Editing a minibinder against a Klosneuvirinae zeta toxin domain-containing protein

The target was a zeta toxin domain-containing protein from unclassified Klosneuvirinae.

Target sequence: MSKIIIHISGASGSGKTFLGNQLKEKFGKKIIVKDLDDLRDEFIRIFYGDKKWTYINEKEYQNFIDTFIDKQKKPIVFVGLNDNTVYGKNKSLYYDLHSYYNYYIDIDHMLIVKQKCLRLLDYIQYDEMAMRDLIENNQLFVKMFSQAVKRECSAKETIKINNKWKKDYEKQGYKLMSREHIFKNVSKILHH

Starting binder, 63 residues: DIFIEIMFEFKDRLERAIDEFYERYRRNKDNGGDFNREDFRREFAKFLRKLVREARDLVEEEE

Predicted starting complex, target first:
């Protein structure tokens, strides 16, 4: 039987992690749920360590993804974006996950903005390094927080980037669905 | 954008609180006090949690 590979993509703040956790809870050890941000961070740690870098090597990262897939015997559910907007030189590149069941979370943009704002507020109170920076270097912290607010909490920018991703994924044949419909469809696939 | 307004009001309140915390910290050090940086950090963390809760409530209330 061919390996089942599912991809659930969505904007930052769309609830990809929550959906991945729901699937982990339901299926346990029967599946692999892999957050693509975690996979990318693992690649960066291994290939660059503490060295400075501007862009990741795109072919090496694709090979890293392919190697990860080849090692797995269980169904794989990838959650997150596989685009290259932040970390690579070719901004139009989408890494190939070899997935056959492909979904994009269709959610109201204002809920995305709300969830990003809440996440930013949560980071401040839980990050001990951020707390130290507040006490010892408050000007830099306030500047970085202001930049993060402008980047993450703008409804205009959130609509713009979410519409771009929706278009790109729709052209790739992804099904746009609510989180609840995705959960139901993926659960049916994984029960077979 | 109402969410940006909420977040920048939070930033302004935080900035003022940091200035107040620094003045308290500096005064204790200048007086030759045996600073307990842990005590000041715990006190500021309590205040920060209150500010964050208030900002979170405003964000949650928006439709």
């Amino acid at each position: 039987m061919s390996k089942i590979i599912i991809h659930i993509s969505g904007a930052s703040g769309s609830g990809k992690t929550f959906l991945g956790n729901q699937l982990k809870e339901k299926f346990g050890k029967k599946i692999i749920v892999k957050d693509l941000d975690d996979l990318r961070d693992e690649f960066i740690r291994i290939f660059y360590g503490d060295k400075k870098w501007t862009y990741i090597n795109e072919k090496e990262y694709q090979n890293f993804i392919d190697t990860f897939i080849d090692k797995q015997k269980k169904p794989i559910v990838f959650v997150g974006l596989n685009d290259n907007t932040v970390y690579g030189k070719n901004k139009s590149l989408y890494y190939d996950l070899h997935s056959y069941y492909n979904y994009y979370i269709d959610i109201d943009h204002m809920l995305i903005v709300k969830q990003k704002c809440l996440r930013l507020l949560d980071y401040i109170q839980y990050d001990e390094m951020a707390m130290r920076d507040l006490i010892e270097n408050n000007q830099l912290f306030v500047k970085m927080f202001s930049q993060a607010v402008k980047r993450e909490c703008s409804a205009k920018e959130t609509i713009k980037i979410n519409n771009k991703w929706k278009k790109d994924y729709e052209k790739q044949g992804y099904k746009l669905m609510s989180r609840e419909h995705i959960f139901k469809n993926v659960s049916k696939i994984l029960h077979h | 954008d109402i969410f940006i307004e909420i977040m920048f009001e939070f930033k302004d309140r935080l900035e003022r609180a940091i200035d107040e915390f620094y003045e308290r910290y500096r005064r204790n050090k200048d007086n030759g006090g045996d600073f307990n940086r842990e005590d000041f950090r715990r006190e500021f963390a309590k205040f920060l949690r209150k500010l964050v809760r208030e900002a979170r409530d405003l964000v949650e209330e928006e439709e």

Every structure and binding outcome here came from computation, not from experiment.

Candidate 1 made the binder edits F8W, K11F, F44W and R56Q. F8 had packed against target S146, V149 and K150, K11 against V142 and F145, and F44 against L134; R56 had touched L118 and L121 and formed a salt bridge with D122. The predicted interaction was greatly weakened, and no reliable pose emerged. Crowding by larger rings and loss of the charge pair were both plausible causes.

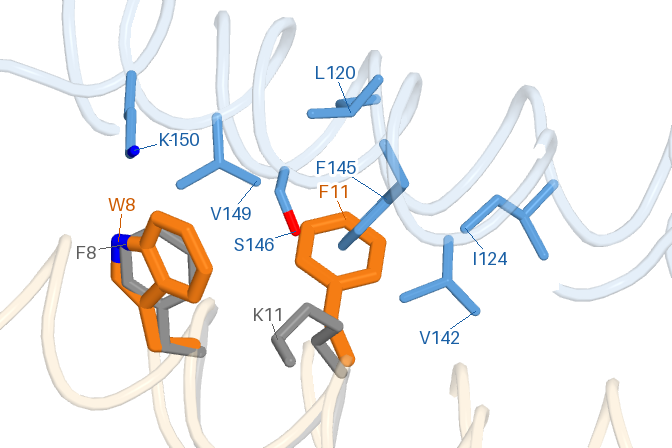
Binder edits K11F and F8W overlaid on the starting pose near V142, F145, S146, V149 and K150, with old side chains gray, new ones orange and target residues blue. Throughout, dashed lines are the polar contacts of just the one model drawn; the text counts only contacts that most of the models share.

Candidate 2 carried I4V, I18T, A45M and V59Q. I4 had contacted target C153 and S154, I18 had met L134 and N138, A45 had grazed M131, and V59 had rested on K114, C117 and L118. On this prediction, the edits made binding much weaker. The binder's placement was uncertain, but polar groups at 18 and 59 may have suited their partly greasy surroundings poorly.

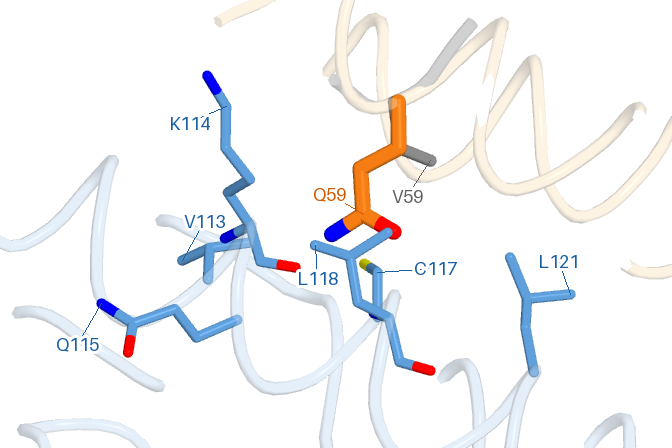
V59Q overlaid on the starting pose, beside target K114, C117 and L118.

Candidate 3 combined F8Y, R37H, R49A and E60R. F8 had lain on target S146, V149 and K150, while R37 and R49 had only brushed E136 and Q125, respectively. E60 had packed on L118 and hydrogen-bonded to K114 through its backbone. Set against the incumbent, this was a weaker predicted binder. Without a trustworthy pose, contacts could not explain why.

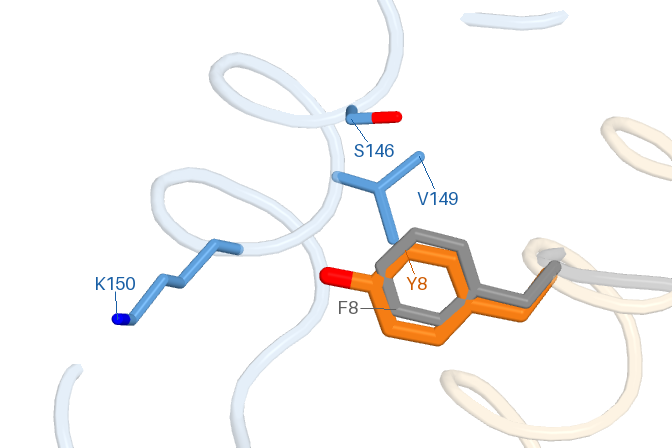
F8Y with target S146, V149 and K150.

Candidate 4 introduced F3L and V52I. F3, in the binder's first helix, had covered target M110, V113, K114 and C117; V52, in the second, had touched L121 and Q125. With both included, the binder was expected to outbind the incumbent, and it took over. L3 kept only V113 and K114, whereas I52 additionally reached I124, and binder R49 gained a salt bridge with E128 and packing on M131. Isoleucine's extra carbon may have filled the site better, though neither edit was tested alone.

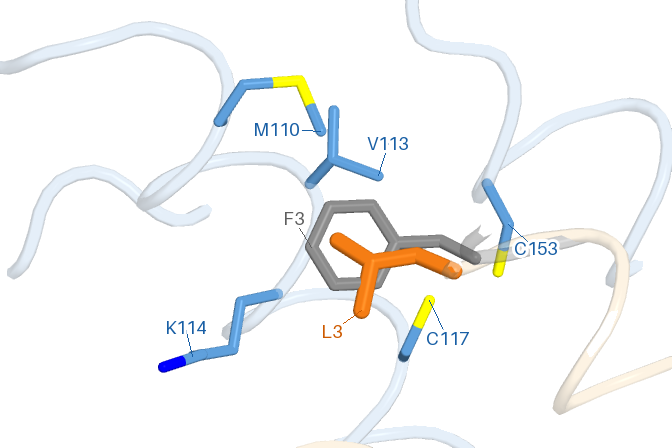
F3L among target M110, V113, K114 and C117.

Candidate 5 paired Y22V with E62D. Y22 had hydrogen-bonded to the backbone of target I135, and the backbone of E62 to K114. Swapped into the incumbent, the pair severely impaired modelled binding. D62 kept its bond, but V22 merely skimmed N138, and binder R49 lost E128 and M131. Valine's short side chain, unable to hydrogen-bond, was the likelier culprit.

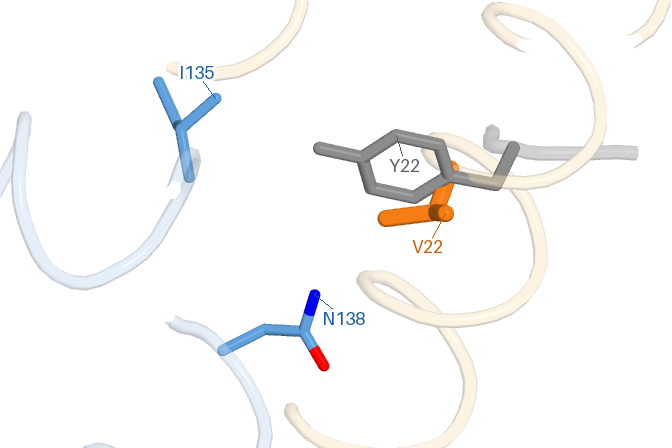
Y22V near target I135 and N138.

Candidate 6 carried D1E and I52L. D1 had hydrogen-bonded to the backbone of target A155, and I52 had packed against L121, I124 and Q125. The binder ended up with far worse predicted binding. E1 found no lasting partner; L52 kept the same neighbours, but binder A45 and R49 left M131, and the R49 salt bridge broke. Either the lost terminal bond or leucine's different branching could have been responsible.

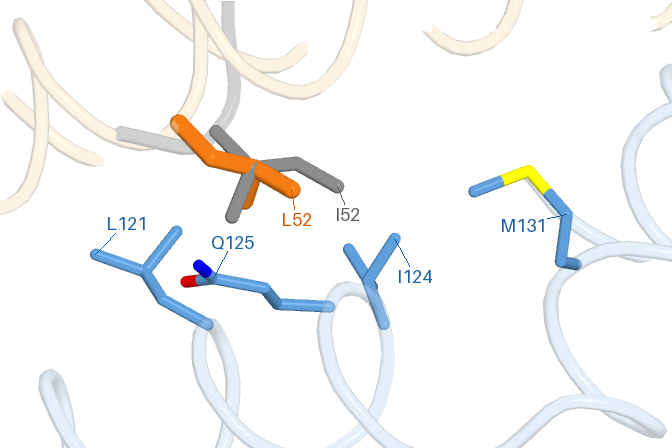
I52L with target L121, I124, Q125 and M131.

Candidate 7 made the edits R41K and I52V. R41 had formed a salt bridge with target E136, and I52 had sat on L121, I124 and Q125. The computed interaction was weakened. K41 traded the bridge for packing on I135, V52 no longer reached I124, and binder R49 again lost E128 and M131. This fitted a preference for isoleucine at 52, although R41K confounded the comparison.

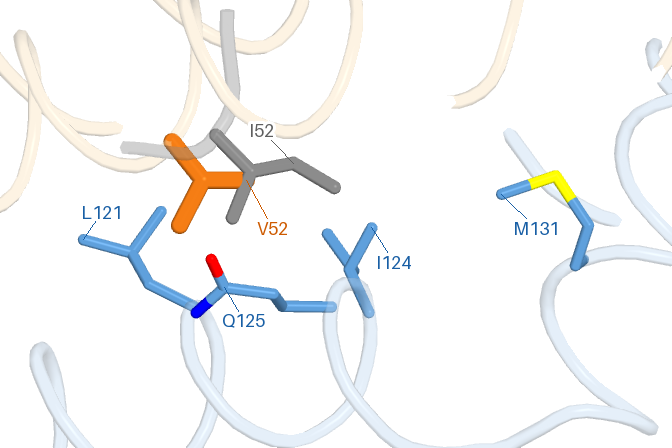
I52V beside target L121, I124 and Q125.

Candidate 8 combined I52W and E60D. I52 had contacted target L121, I124 and Q125; E60 had touched L118 and made a backbone hydrogen bond to K114. The prediction was for much weaker binding. W52 hydrogen-bonded to the L121 backbone but lost I124, D60 lost L118, and binder R49 parted from E128. Tryptophan was perhaps too bulky here, and aspartate too short to reach L118.

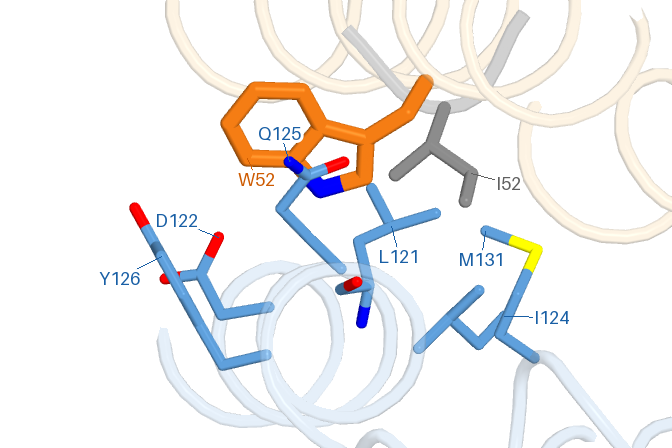
I52W against target L121, I124 and Q125.

Candidate 9 introduced M7I, I18V, A45L and A55R. M7 had nestled among target C117, L120, L121, V149 and C153, while I18 had touched N138, A45 had touched M131, and A55 had touched L121. Relative to the incumbent, this was a far weaker binder in the prediction, with no dependable pose. A branched residue in methionine's pocket, or a long, charged arginine against L121, might have disrupted packing.

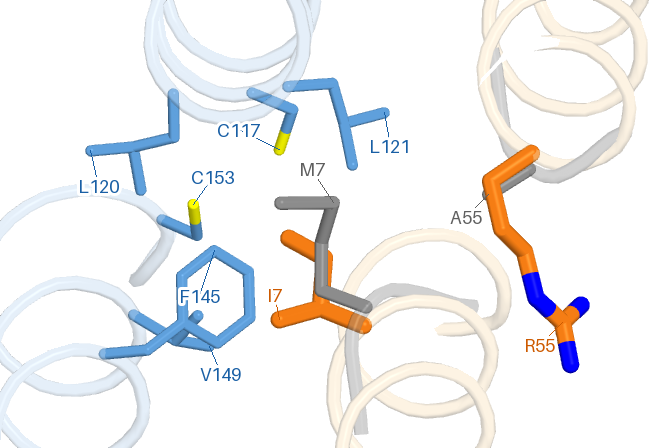
M7I and A55R overlaid on the incumbent's pose, near target C117, L120, L121, V149 and C153.

Candidate 10 carried L48F, R56A, E60N and E63D. L48 had packed on target M131 and L134. R56 and E60 had both touched L118, with R56 also pairing with D122 and E60's backbone with K114; E63 had no regular partner. With these included, the binder was expected to fall far short of the incumbent, and its pose was unresolved. As in candidate 1, removing the arginine opposite D122 was one possible cause among several.

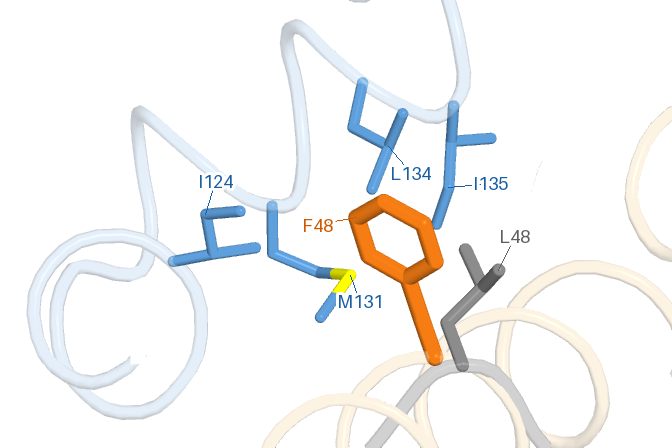
L48F overlaid on the incumbent's pose, with target M131, L134 and I135.

Candidate 11 paired M7W with R41K. M7 had occupied the pocket lined by target C117, L120, L121, V149 and C153, and R41 had paired with E136. These edits sharply impaired predicted binding and left no credible pose. Since candidate 7 had stayed docked with R41K, an oversized tryptophan at 7 was the stronger suspect.

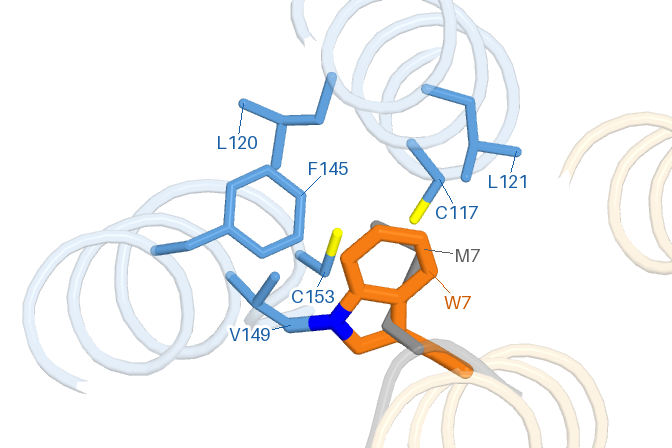
M7W among target C117, L120, L121, V149 and C153.

Candidate 12 made the edits I4V and E63D. I4 had packed against target V149 and C153, while E63 had made no persistent contact. The binder ended up binding worse in the model. V4 retained only C153, D63 grazed K114, and binder R49 lost E128 and M131. Reduced hydrophobic bulk at 4 may have contributed, but the distant change at R49 had no evident explanation.

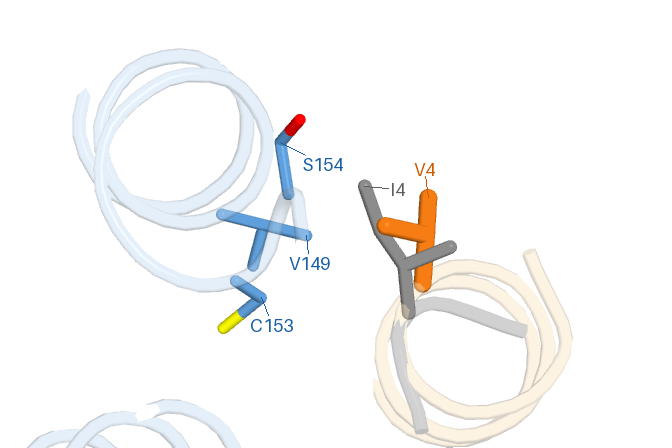
I4V beside target V149 and C153.

Candidate 13 combined D1F, M7A, E62L and E63D. D1 had hydrogen-bonded to target A155 and E62 to K114, M7 had filled the pocket between L121 and V149, and E63 had been free. The predicted interaction was severely weakened, and the binder could not be placed with confidence. Alanine probably left the pocket underfilled, although the accompanying edits prevented a firm attribution.

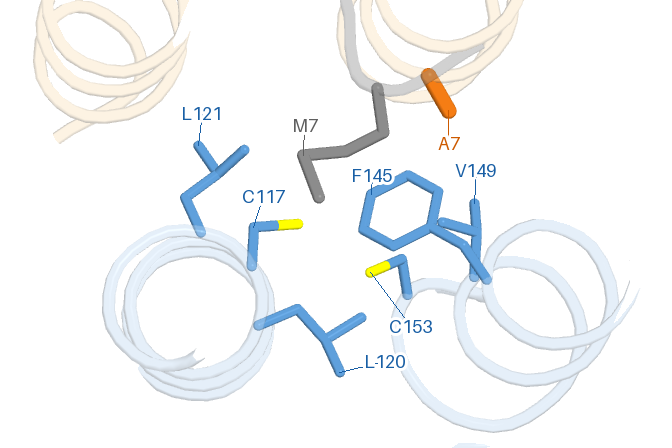
M7A overlaid on the incumbent's pose, amid target C117, L120, L121, V149 and C153.

Candidate 14 introduced K11A, I18V, Y22W and R41I. K11 had touched target V142 and F145, I18 had touched N138, Y22 had bonded to the I135 backbone, and R41 had paired with E136. On this prediction, binding became stronger, and the candidate became the incumbent. A11 kept F145, and V18 met L134, I135 and N138. W22 preserved the hydrogen bond while adding packing on I135, and I41 packed on R132 and I135. Enclosing I135 in nonpolar side chains plausibly outweighed the lost salt bridge, though the credit belonged to the set.

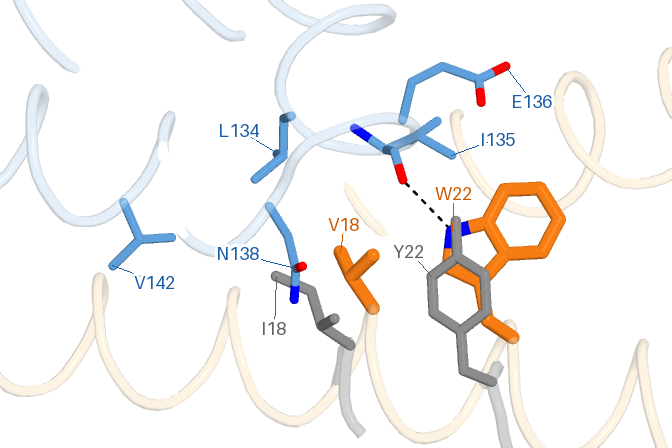
I18V and Y22W around target L134, I135 and N138.

Candidate 15 carried F10E, E38A, L48Y and R49V. F10 had packed on target L121 and F145, and L48 on M131, L134 and I135. E38 had formed a salt bridge with R132, and R49 one with E128 while also contacting Q125 and M131. Against the incumbent, this was a much weaker predicted binder, lacking a reliable pose. Removing charge pairs while putting polar groups against hydrophobic surface offered a likely explanation.

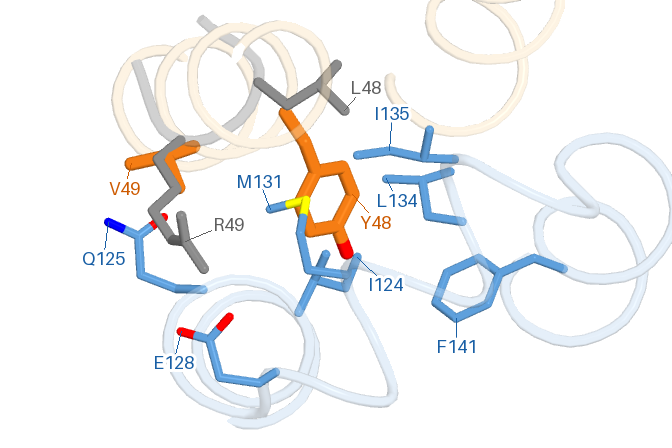
L48Y and R49V overlaid on the incumbent's pose, near target Q125, E128, M131, L134 and I135.

Candidate 16 combined I4M, F10W, E15Q and E62T. I4 had touched target V149 and C153, F10 had touched L121 and F145, and E15 had touched V142. The backbones of E15 and E62 had bonded to N138 and K114, respectively. The binder was expected to track the incumbent closely, and the edits were not kept. M4 lost V149, W10 added I124, and both backbone bonds survived. Small packing gains and losses may have cancelled.

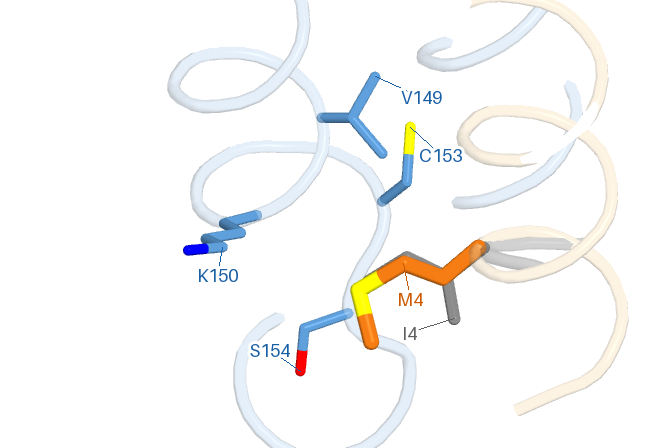
I4M near target V149 and C153.

Candidate 17 made the tail edits E62V and E63Q. E62 had bonded through its backbone to target K114, and E63 had lacked a stable partner. Swapping them in did not appreciably alter predicted binding, so the incumbent stayed. V62 kept the bond and Q63 only brushed K114, suggesting that these side chains contributed little.

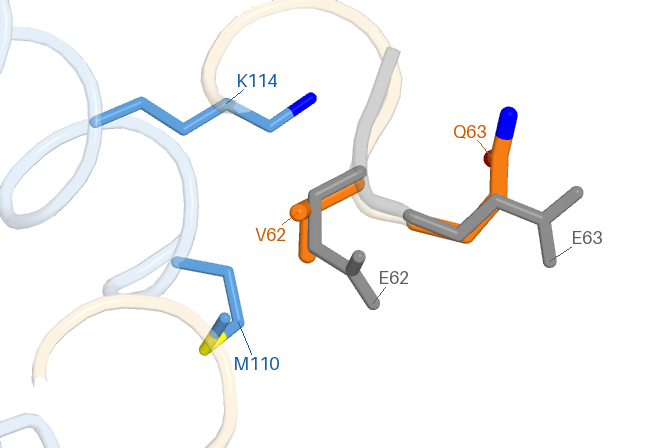
E62V and E63Q with target M110 and K114.

Candidate 18 introduced I4L, F8L, E23A and E60L. I4 had packed on target V149 and C153, and F8 on S146, V149 and K150. E23 had no steady partner, while E60 had touched L118 and bonded to K114 through its backbone. The binder ended up with better predicted binding, and all the edits were kept. Each leucine retained its predecessor's partners and A23 stayed free; binder D1 gained S154, while M7 and F10 lost F145. These contacts did not explain the gain, though leucine and alanine favor helices, and leucine may have suited L118 better than glutamate.

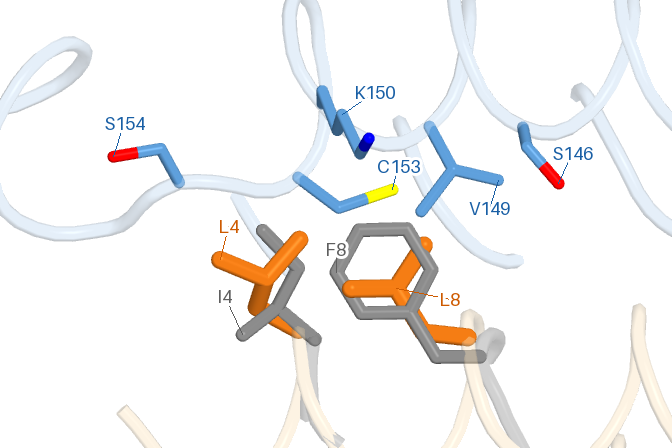
F8L and I4L along target S146, V149, K150 and C153.

Candidate 18 was the best design overall, carrying the edits from candidates 4, 14 and 18. It was predicted to bind far better than the starting binder, with a confidently modelled interface.

Final sequence: DILLEIMLEFADRLERAVDEFWARYRRNKDNGGDFNREDFIREFAKFLRKLIREARDLVLEEE

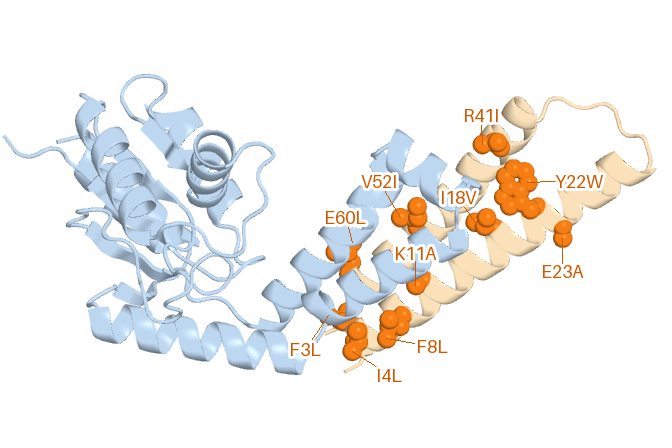
The final complex, with the target pale blue, the binder pale orange and side chains that differ from the start as orange spheres.

The predictions favored a largely hydrophobic two-helix face, though edits always came in groups, so individual preferences remained inferences. On the first helix, that meant flexible methionine at binder position 7, in the pocket of target C117, L120, L121, V149 and C153, flanked by leucines at 3, 4 and 8, with an aromatic at 10 and alanine at 11. Target I135 was best served by binder V18, I41, L48 and W22, which both packed and hydrogen-bonded. On the second helix, the favored arrangement put isoleucine at 52 against target L121, I124 and Q125, and aliphatic residues at 59 and 60 against L118.

Polar contacts completed the favored interface: binder R49 with target E128, R56 with D122, E38 with R132, and D1 with the A155 backbone. Position 62, bonding through its backbone, tolerated threonine or valine. The predictions argued against replacing M7 or I52, shrinking 22 to valine, removing the arginines at 49 and 56, placing aromatics at 48, or setting polar side chains against the target's hydrophobic patches.